The starting design was an 86-residue helical minibinder that laid its second and third helices against a helical, largely nonpolar face of its target, a MAPEG (membrane-associated, eicosanoid/glutathione metabolism) protein from the fungal family Mycenaceae.

Target sequence: MASSAFLYTPLSLYSIPAVWLTAFVPVMLKSAAINKLKGFNNVQPRGNTARVSGDSKIPPAIAQRIERMEGAHFNGNENFPIWVAAVLAGKFAGLDNYTMNVVSLSYVFGRTLYNYIYINQTTRFQSALRSLVFFGSLSLPMYLLFSAANKLAKQ

Starting binder sequence: SEEALEELKIEEALLAIIEDESGKVSPPEKMFAGQLYQLFAIYRIEELAEEKGPDDPEVQEAQSKALAVLANFVFSIMGEIAAEAN

In silico complex, binder last:
């Protein structure tokens, strides 16, 4: 059990590099997997996924998992700016530390869970869970952005 | 197993937090509980699918119930965000 005093310390800015890392890990996993299969082509690094997907000697399940690693990375990069904006807006508007910390921890966890589900999904149920984790996690930066905007508008 | 029963107790506690209507649980706390619920639900359902097979009606029912809980959670949170925006 973590002390509740921890959650009242202003720690939410640390979530920015943590969320960046959640986006980075999937591309690290992809690169490692490709290197193990065929060697990573660092001269054309963005072509490696196509090399794997276009190789009939590679089992489709392995190639598809590598594609999902890339998808998780792109989704993380696509959503990173809104998280940065949400944290900065929340701190600028003076939202309380407890709210900022709980939402930040939830978002780091939600991004990590999203990646886990996405990379490992093979069923429609698992993909439905991934979508629900995505929308549930998206509510976190939106909560901060609207709370910050509302607080500032009422000043 | 005893581990499986303990995990189910945790899942039920998280659901109670998610579904709280007393106003004692803040939106950030519900959001965190919802994320944890998803993790425990997926592990429970994957374990059931390994035991009974992915096409077993019990597995499919458990999947449907978990998705319904999570969909309701997502809509409830989005509704709370909309209310705070107004």
């Amino acid at each position: 059990m973590a002390s509740s005093a921890f959650l009242y310390t202003p720690l939410s800015l640390y979530s920015i590099p943590a969320v960046w890392l959640t986006a980075f890990v999937p591309v690290m996993l992809k690169s490692a997997a490709i290197n193990k299969l065929k060697g990573f082509n660092n001269v054309q690094p963005r072509g490696n996924t196509a090399r794997v997907s276009g190789d009939s000697k590679i089992p489709p399940a392995i190639a598809q998992r590598i594609e999902r690693m890339e998808g998780a990375h792109f989704n993380g990069n696509e959503n990173f700016p809104i998280w940065v904006a949400a944290v900065l807006a929340g701190k600028f508007a003076g939202l309380d530390n407890y709210t900022m910390n709980v939402v930040s921890l939830s978002y780091v966890f939600g991004r990590t869970l999203y990646n886990y589900i996405y990379i490992n999904q093979t069923t429609r149920f698992q993909s439905a869970l991934r979508s629900l984790v995505f929308f549930g996690s998206l509510s976190l930066p939106m909560y901060l952005l609207f709370s910050a905007a509302n607080k500032l508008a009422k000043q | 197993s005893e581990e499986a029963l303990e995990e189910l107790k945790i899942e039920e506690a998280l659901l109670a937090i998610i579904e709280d209507e007393s106003g004692k649980v803040s939106p950030p706390e519900k959001m965190f509980a919802g994320q944890l619920y998803q993790l425990f639900a997926i592990y429970r359902i994957e374990e059931l699918a390994e035991e009974k097979g992915p096409d077993d009606p019990e597995v499919q029912e458990a999947q449907s119930k978990a998705l319904a809980v999570l969909a309701n959670f997502v809509f409830s949170i989005m509704g709370e965000i909309a209310a705070e925006a107004n």

Every residue numbered 98 or higher in what follows is the target's, and all lower numbers are the binder's. At one end of the interface, the binder's P27, P28, M31, I81 and E84 gathered around the target's Y143. In the middle, Q35, L36 and L39 covered F109, while V74 met F135. At the other end, I45, Q63 and L67 surrounded F125. Hydrogen bonds were scattered among these contacts, including E29 to Y98, Q35 to S137 and E46 to Q126.

All structures and binding outcomes here are computer predictions, not measurements. A script chose the changes, and each variant was built on and compared with the best design so far, called the template.

The first variant was V74→T, on helix 3, where the valine rested against the target's F135. The modelled interaction got weaker, and the starting design remained the template. The variant could not be placed on the target with confidence, so its contacts are unknown. Threonine has nearly the shape of valine but trades a methyl group for a hydroxyl, which probably found no hydrogen-bond partner beside the phenylalanine ring.

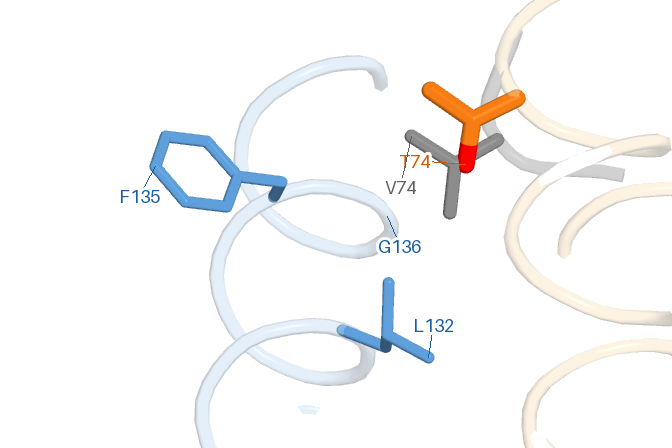
V74→T laid onto the template's pose near L132, F135 and G136, with the old side chain in gray, the new one in orange and the target's residues in blue. Throughout, dashed lines are the polar contacts of just the one model drawn; only those that persist from model to model count as bonds in the text.

Next came Q38→S on helix 2, replacing a glutamine that leaned on the target's V133. This strengthened the modelled interaction, and the variant became the template. The serine only grazed L113, L129 and V133, while elsewhere M31 picked up a contact with S139. A long polar side chain may have been an awkward fit among those nonpolar residues, and shortening it may have let the helix settle.

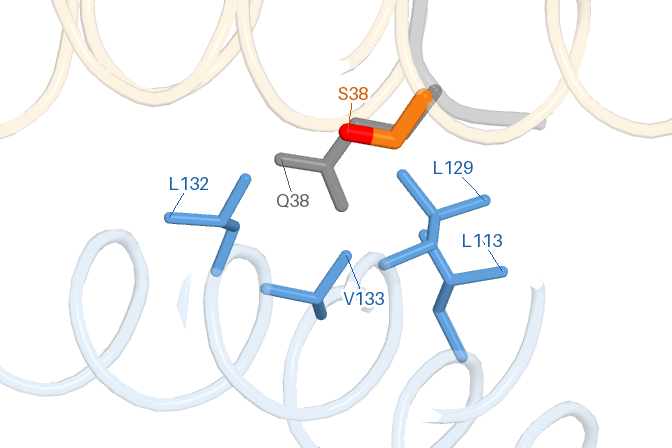
Q38→S with the target's L113, L129, L132 and V133.

One turn along the same helix, I42→V shortened a side chain that touched the target's I117 and L129. The modelled interaction became much weaker, so the isoleucine stayed. No reliable pose emerged. Valine is just as much a nonpolar, branched residue, but it is one carbon smaller, which suggests that this position needed the extra reach to meet the target.

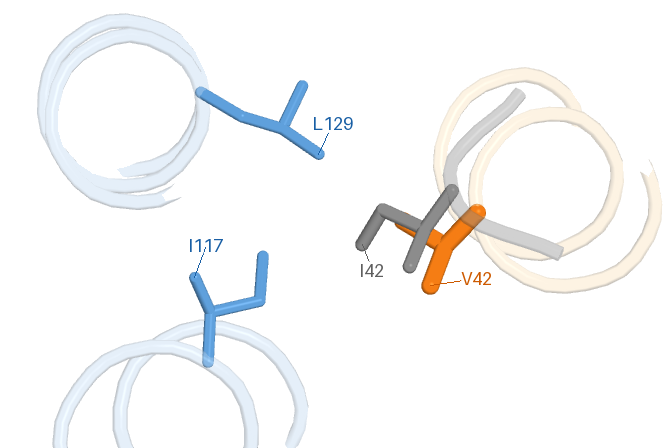
I42→V beside the target's I117 and L129.

A71→G removed a methyl group on helix 3 that just brushed the target's L132. The modelled interaction came out stronger, and the glycine was carried forward. It brushed L132 much as the alanine had, so the contacts do not explain the gain. Glycine usually destabilizes a helix, though here it may have allowed a slightly closer approach.

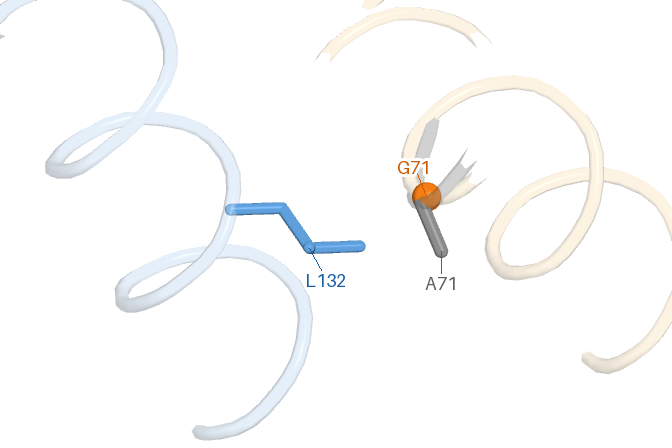
A71→G next to the target's L132.

The next variant combined I42→L, Q63→E and A66→I. In the template, I42 lay against I117 and L129, Q63 touched F125, and A66 on helix 3 had no consistent contact with the target. Together the changes made the modelled interaction stronger, and all three entered the template.

L42 kept L129 and met Y116 in place of I117. E63 stayed on F125, and I66 now reached that ring too, although E46 lost its hydrogen bond to Q126. Fuller nonpolar cover for F125 is a plausible reason for the gain, and leucine preserved the size that valine had lacked at position 42. Since the changes arrived together, none can be credited alone.

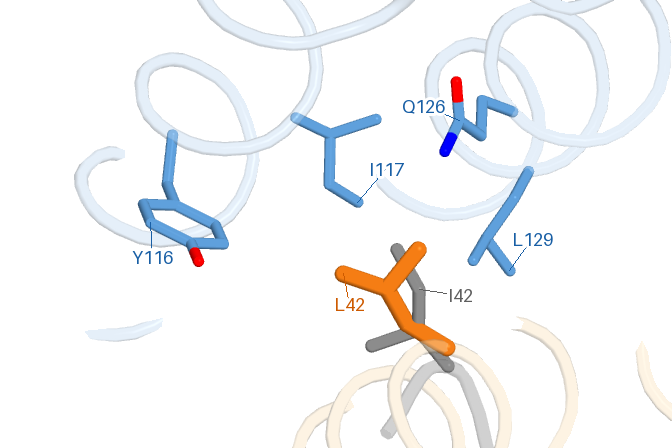
I42→L with the target's Y116, I117, Q126 and L129.

P28→S, Y43→H and E84→W were then tried together. P28, near the start of helix 2, sat against V102, V103 and Y143. Y43 lightly touched Y116, and E84, near the end of helix 3, lay on Y143. The modelled interaction weakened sharply, and the set was discarded.

S28 kept only a glancing contact with V102, H43 had no lasting partner, and W84 remained on Y143. The rest of the interface shifted as well. M31 left S139 and Y143 for G136, L39 came off F109, V74 gained L132, and Q35 formed a hydrogen bond to the backbone of S106. Losing the proline's compact nonpolar ring may have loosened this end, but the bulky tryptophan or the histidine could also have contributed.

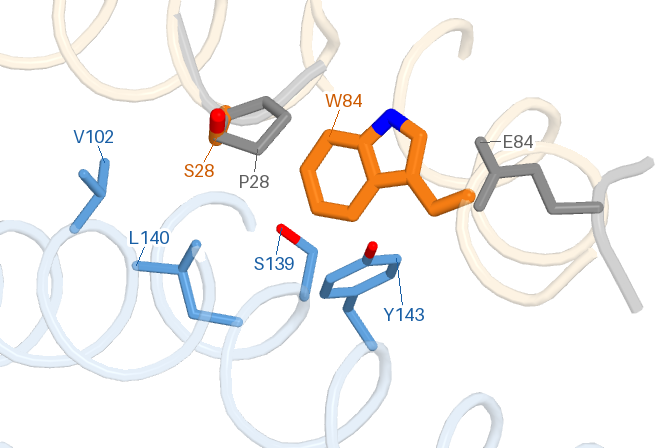
E84→W and P28→S near the target's V102, S139, L140 and Y143, with the old binder laid onto the new pose.

S38→A took the hydroxyl off the serine that skimmed L113, L129 and V133. The modelled interaction was essentially unchanged, and the template kept its serine. Alanine skimmed the same residues. The earlier gain at this position therefore probably came from having a small side chain, with the hydroxyl adding little.

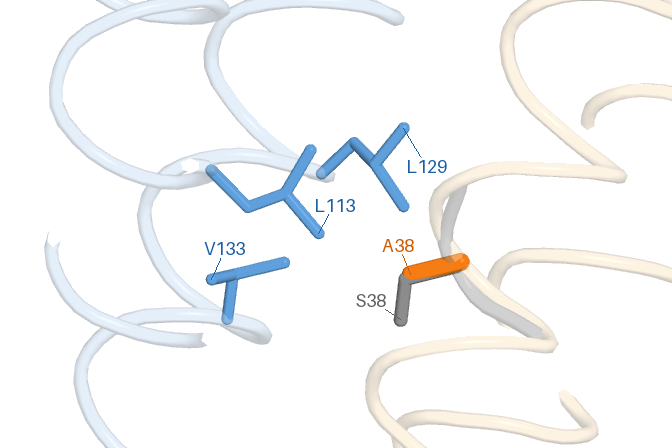
S38→A among the target's L113, L129 and V133.

Another variant brought together V25→I, M31→I and Q35→E. V25 sat in the loop before helix 2, with no regular target contact. M31 touched S139, L140 and Y143, while Q35 lay on F109 and made a hydrogen bond to S137. The result was a stronger modelled interaction, and this became the new template.

I25 stayed out of the interface, and I31 held S139 and L140 but not Y143. E35 made hydrogen bonds to both S106 and S137 while lying against F109 and G110. Elsewhere, P28 let go of V102 and M78 of S139. A carboxylate can accept hydrogen bonds at both of its oxygens, which suits a pair of serine hydroxyls. That may have outweighed the lost contacts, though the glutamate was not introduced on its own.

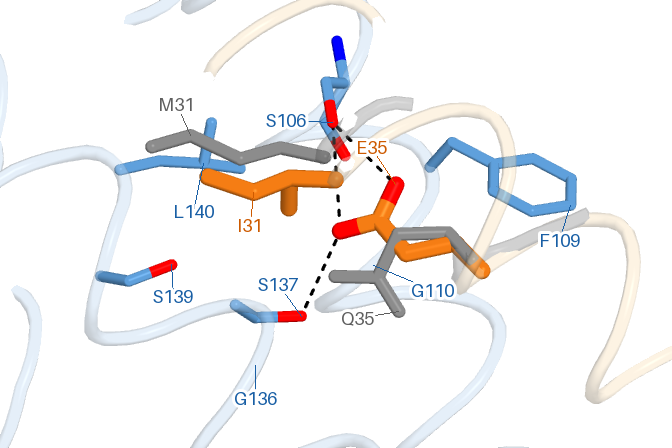
Q35→E and M31→I with the target's S106, F109, G110, G136, S137, S139 and L140.

V69→I enlarged a helix 3 residue that made no sustained contact with the target. The modelled interaction stayed about level, and the change was not kept. The isoleucine did not engage the target either, so its extra carbon apparently had nothing to offer the interface. I31 lost its contact with S139, at no evident cost.

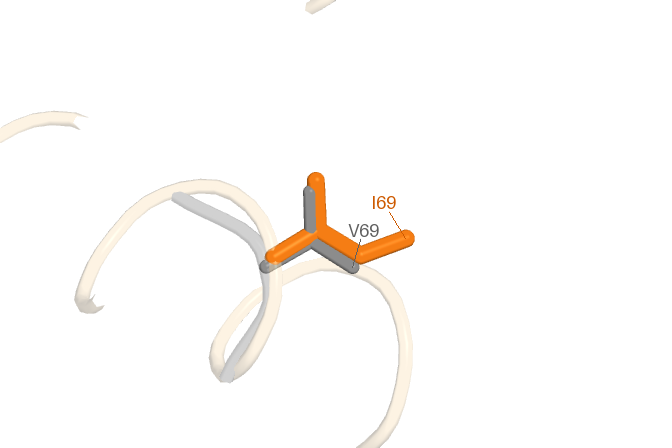
V69→I, with no target residue close enough to be drawn.

L36→I, S38→A and E61→K followed as a group. L36 rested on F109, S38 lay at the edge of L113, L129 and V133, and E61 on helix 3 had no settled partner on the target. There was no real change in the modelled interaction, and the template stood. I36 and A38 kept their predecessors' contacts, K61 stayed clear of the target, and I31 again slipped off S139. The swaps at the interface were conservative, and the charge reversal was probably too far from it to matter.

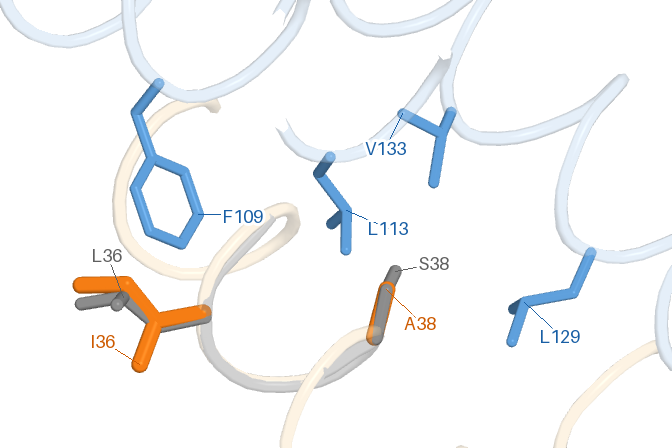
S38→A and L36→I with the target's F109, L113, L129 and V133.

E35→V replaced the glutamate that hydrogen-bonded to S106 and S137 and lay against F109 and G110. The modelled interaction was far weaker, so the glutamate was retained. Valine still touched F109 and G110, but it had no way to bond to the serines. Other contacts went too: I31 with S139, L36 with F109, and a hydrogen bond that Y43 made to Y116 in the template. Both glutamine and glutamate had reached a serine from here, so this position seems to need a long side chain with a polar tip, despite its greasy surroundings.

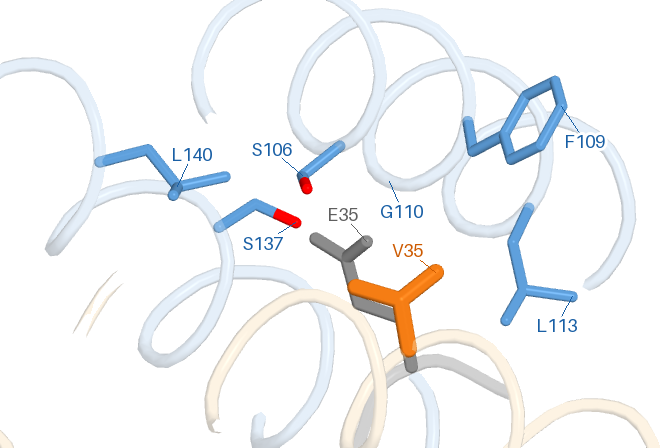
E35→V with the target's S106, F109, G110, L113, S137 and L140.

S38→A then came up alone on the current template, where the serine still made light contact with L113, L129 and V133. The modelled interaction held steady, and serine stayed. Alanine made the same light contacts, reinforcing the idea that either small residue would do.

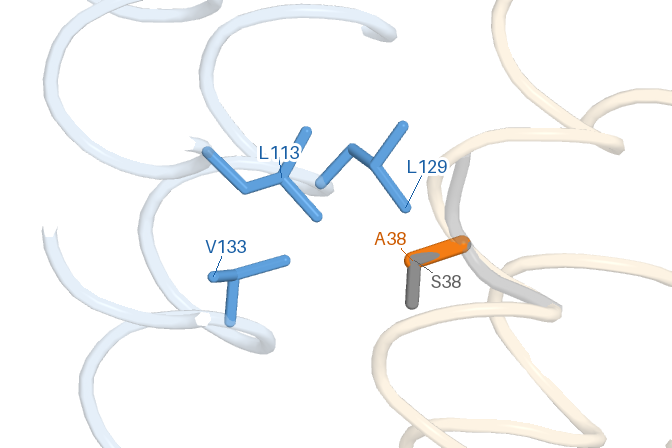
S38→A beside the target's L113, L129 and V133.

L36→I was also tried by itself, altering the branching of a side chain that sat on F109. It left the modelled interaction about where it was and was not adopted. The isoleucine stayed on F109, and M78 regained its contact with S139. The ring appeared to accept either of these equally sized nonpolar neighbours.

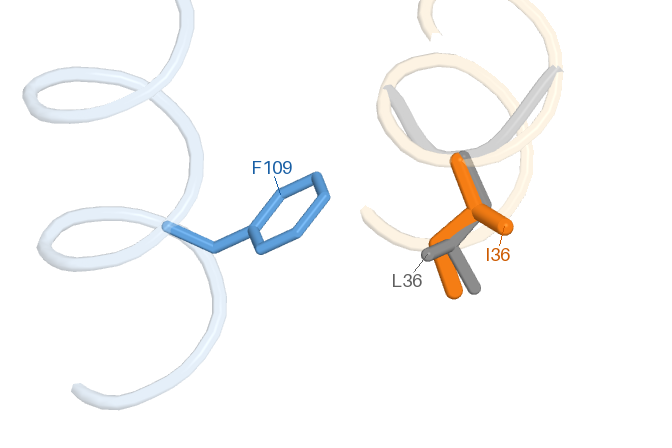
L36→I against the target's F109.

E63→F put an aromatic ring in place of the helix 3 glutamate that touched the target's F125. The modelled interaction got much weaker, and the template was left as it was. Pairing two phenylalanines can look attractive, but this variant gave no dependable pose to inspect. Glutamine and glutamate, both slender and flexible, had fitted here. A rigid ring may have crowded a spot where I45, I66 and L67 already surrounded F125.

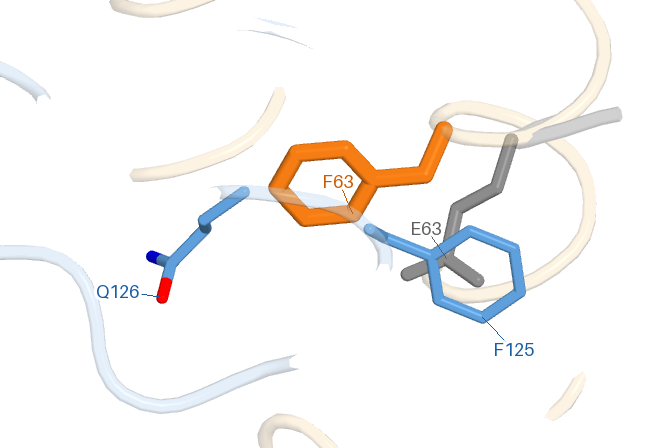
E63→F near the target's F125 and Q126.

I10→L, K24→E and G79→A fell on helix 1, the loop after it and helix 3, respectively. None of the original residues was in consistent contact with the target. The modelled interaction hardly moved, and the changes were set aside. The new residues made no stable contacts either, which probably explains why a set that included a charge reversal passed unnoticed.

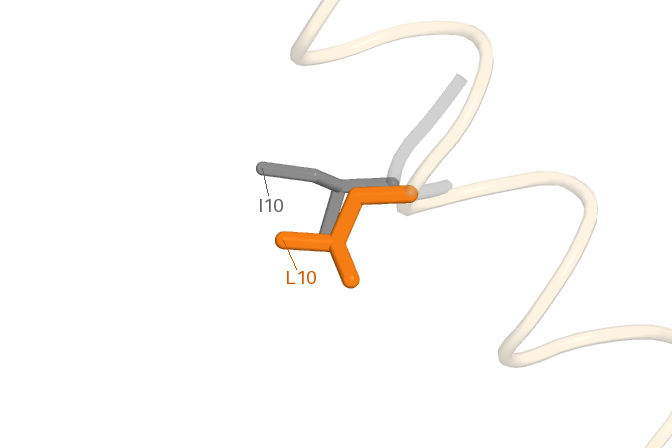
I10→L, with no target residue near enough to show.

E35→Y, L42→N and E63→K were made in one variant. E35 bridged S106 and S137 alongside F109 and G110, L42 lay against Y116 and L129, and E63 touched F125. The modelled interaction weakened greatly, and none of the changes was kept.

With no trustworthy pose, the reasons can only be inferred. Tyrosine may have been too bulky to fit between the serines, asparagine brought a polar amide to a nonpolar patch, and lysine reversed the charge beside F125. Each position had already proved sensitive to a single change, so the loss cannot be assigned to any one of them.

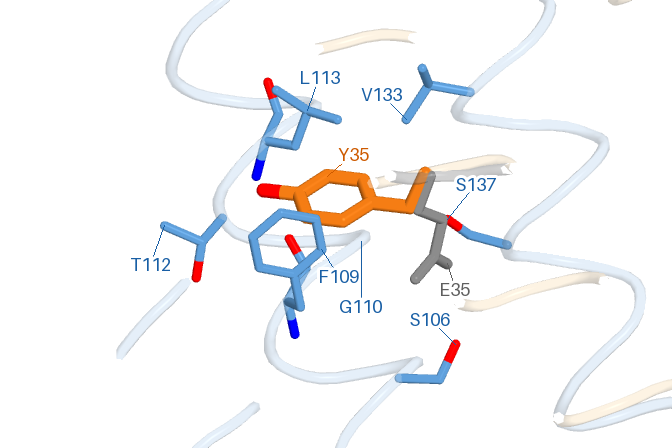
E35→Y laid onto the template's pose, with the target's S106, F109, G110, T112, L113, V133 and S137.

L39→F enlarged a helix 2 residue that, in this template, rested on the target's L113. The modelled interaction was much the same, and leucine remained. The phenylalanine kept the L113 contact, L42 gained one with I117, and Y43 lost its hydrogen bond to Y116. There was apparently room for a ring here, with the small gain and loss perhaps cancelling.

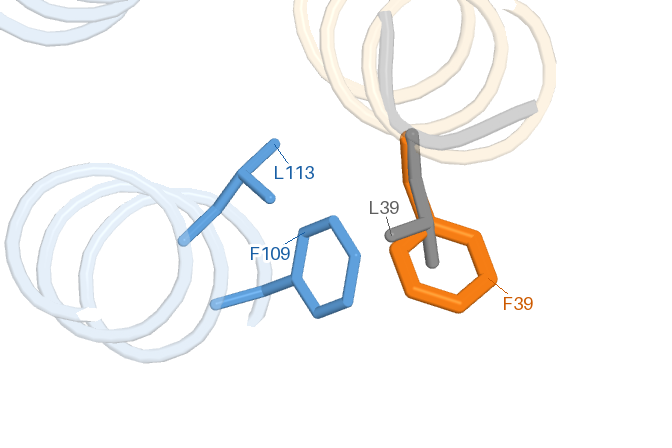
L39→F with the target's F109 and L113.

The best design overall was the template that carried V25→I, M31→I, Q35→E, Q38→S, I42→L, Q63→E, A66→I and A71→G. Its modelled interaction was far stronger than that of the starting design, and its interface was predicted with confidence.

Final binder sequence: SEEALEELKIEEALLAIIEDESGKISPPEKIFAGELYSLFALYRIEELAEEKGPDDPEVQEAESKILAVLGNFVFSIMGEIAAEAN

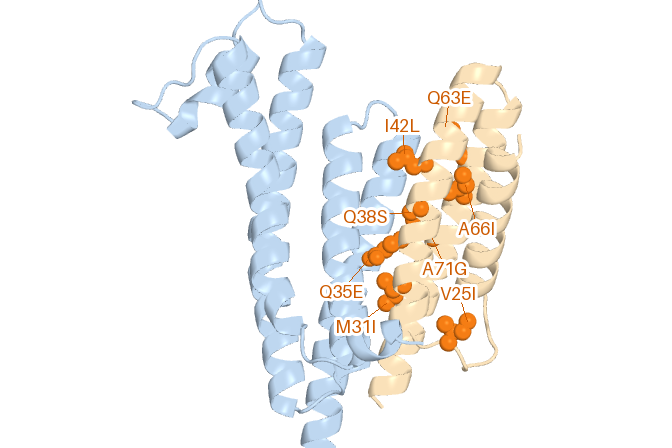
The whole final complex, with the target in pale blue, the binder in pale orange and the side chains that differ from the start as orange spheres.

Against this target, the predictions favor two helices that cover its exposed aromatic rings with mostly nonpolar side chains. In the final design, the binder's P27, P28 and I81 met the target's Y143, and A85 met F146. F32 and L36 covered F109, V74 and M78 lay on F135, and I45, E63, I66 and L67 enclosed F125. Within that surface, the predictions favor a long hydrogen-bonding residue at position 35, with glutamate reaching both S106 and S137. E29 and Y43 added hydrogen bonds to Y98 and Y116, though neither position was changed on its own.

Size mattered position by position. The predictions favor leucine or isoleucine at 42 and 36, serine or alanine at 38, glycine over alanine at 71, and a nonpolar residue such as valine at 74, while 39 accepted leucine or phenylalanine. They argue against shortening 42 to valine, stripping the polar tip from 35, putting a hydroxyl at 74 or crowding 63 with a ring. Changing 28, 43 and 84 together was also costly, and variants confined to positions that stayed away from the target made little difference to predicted binding.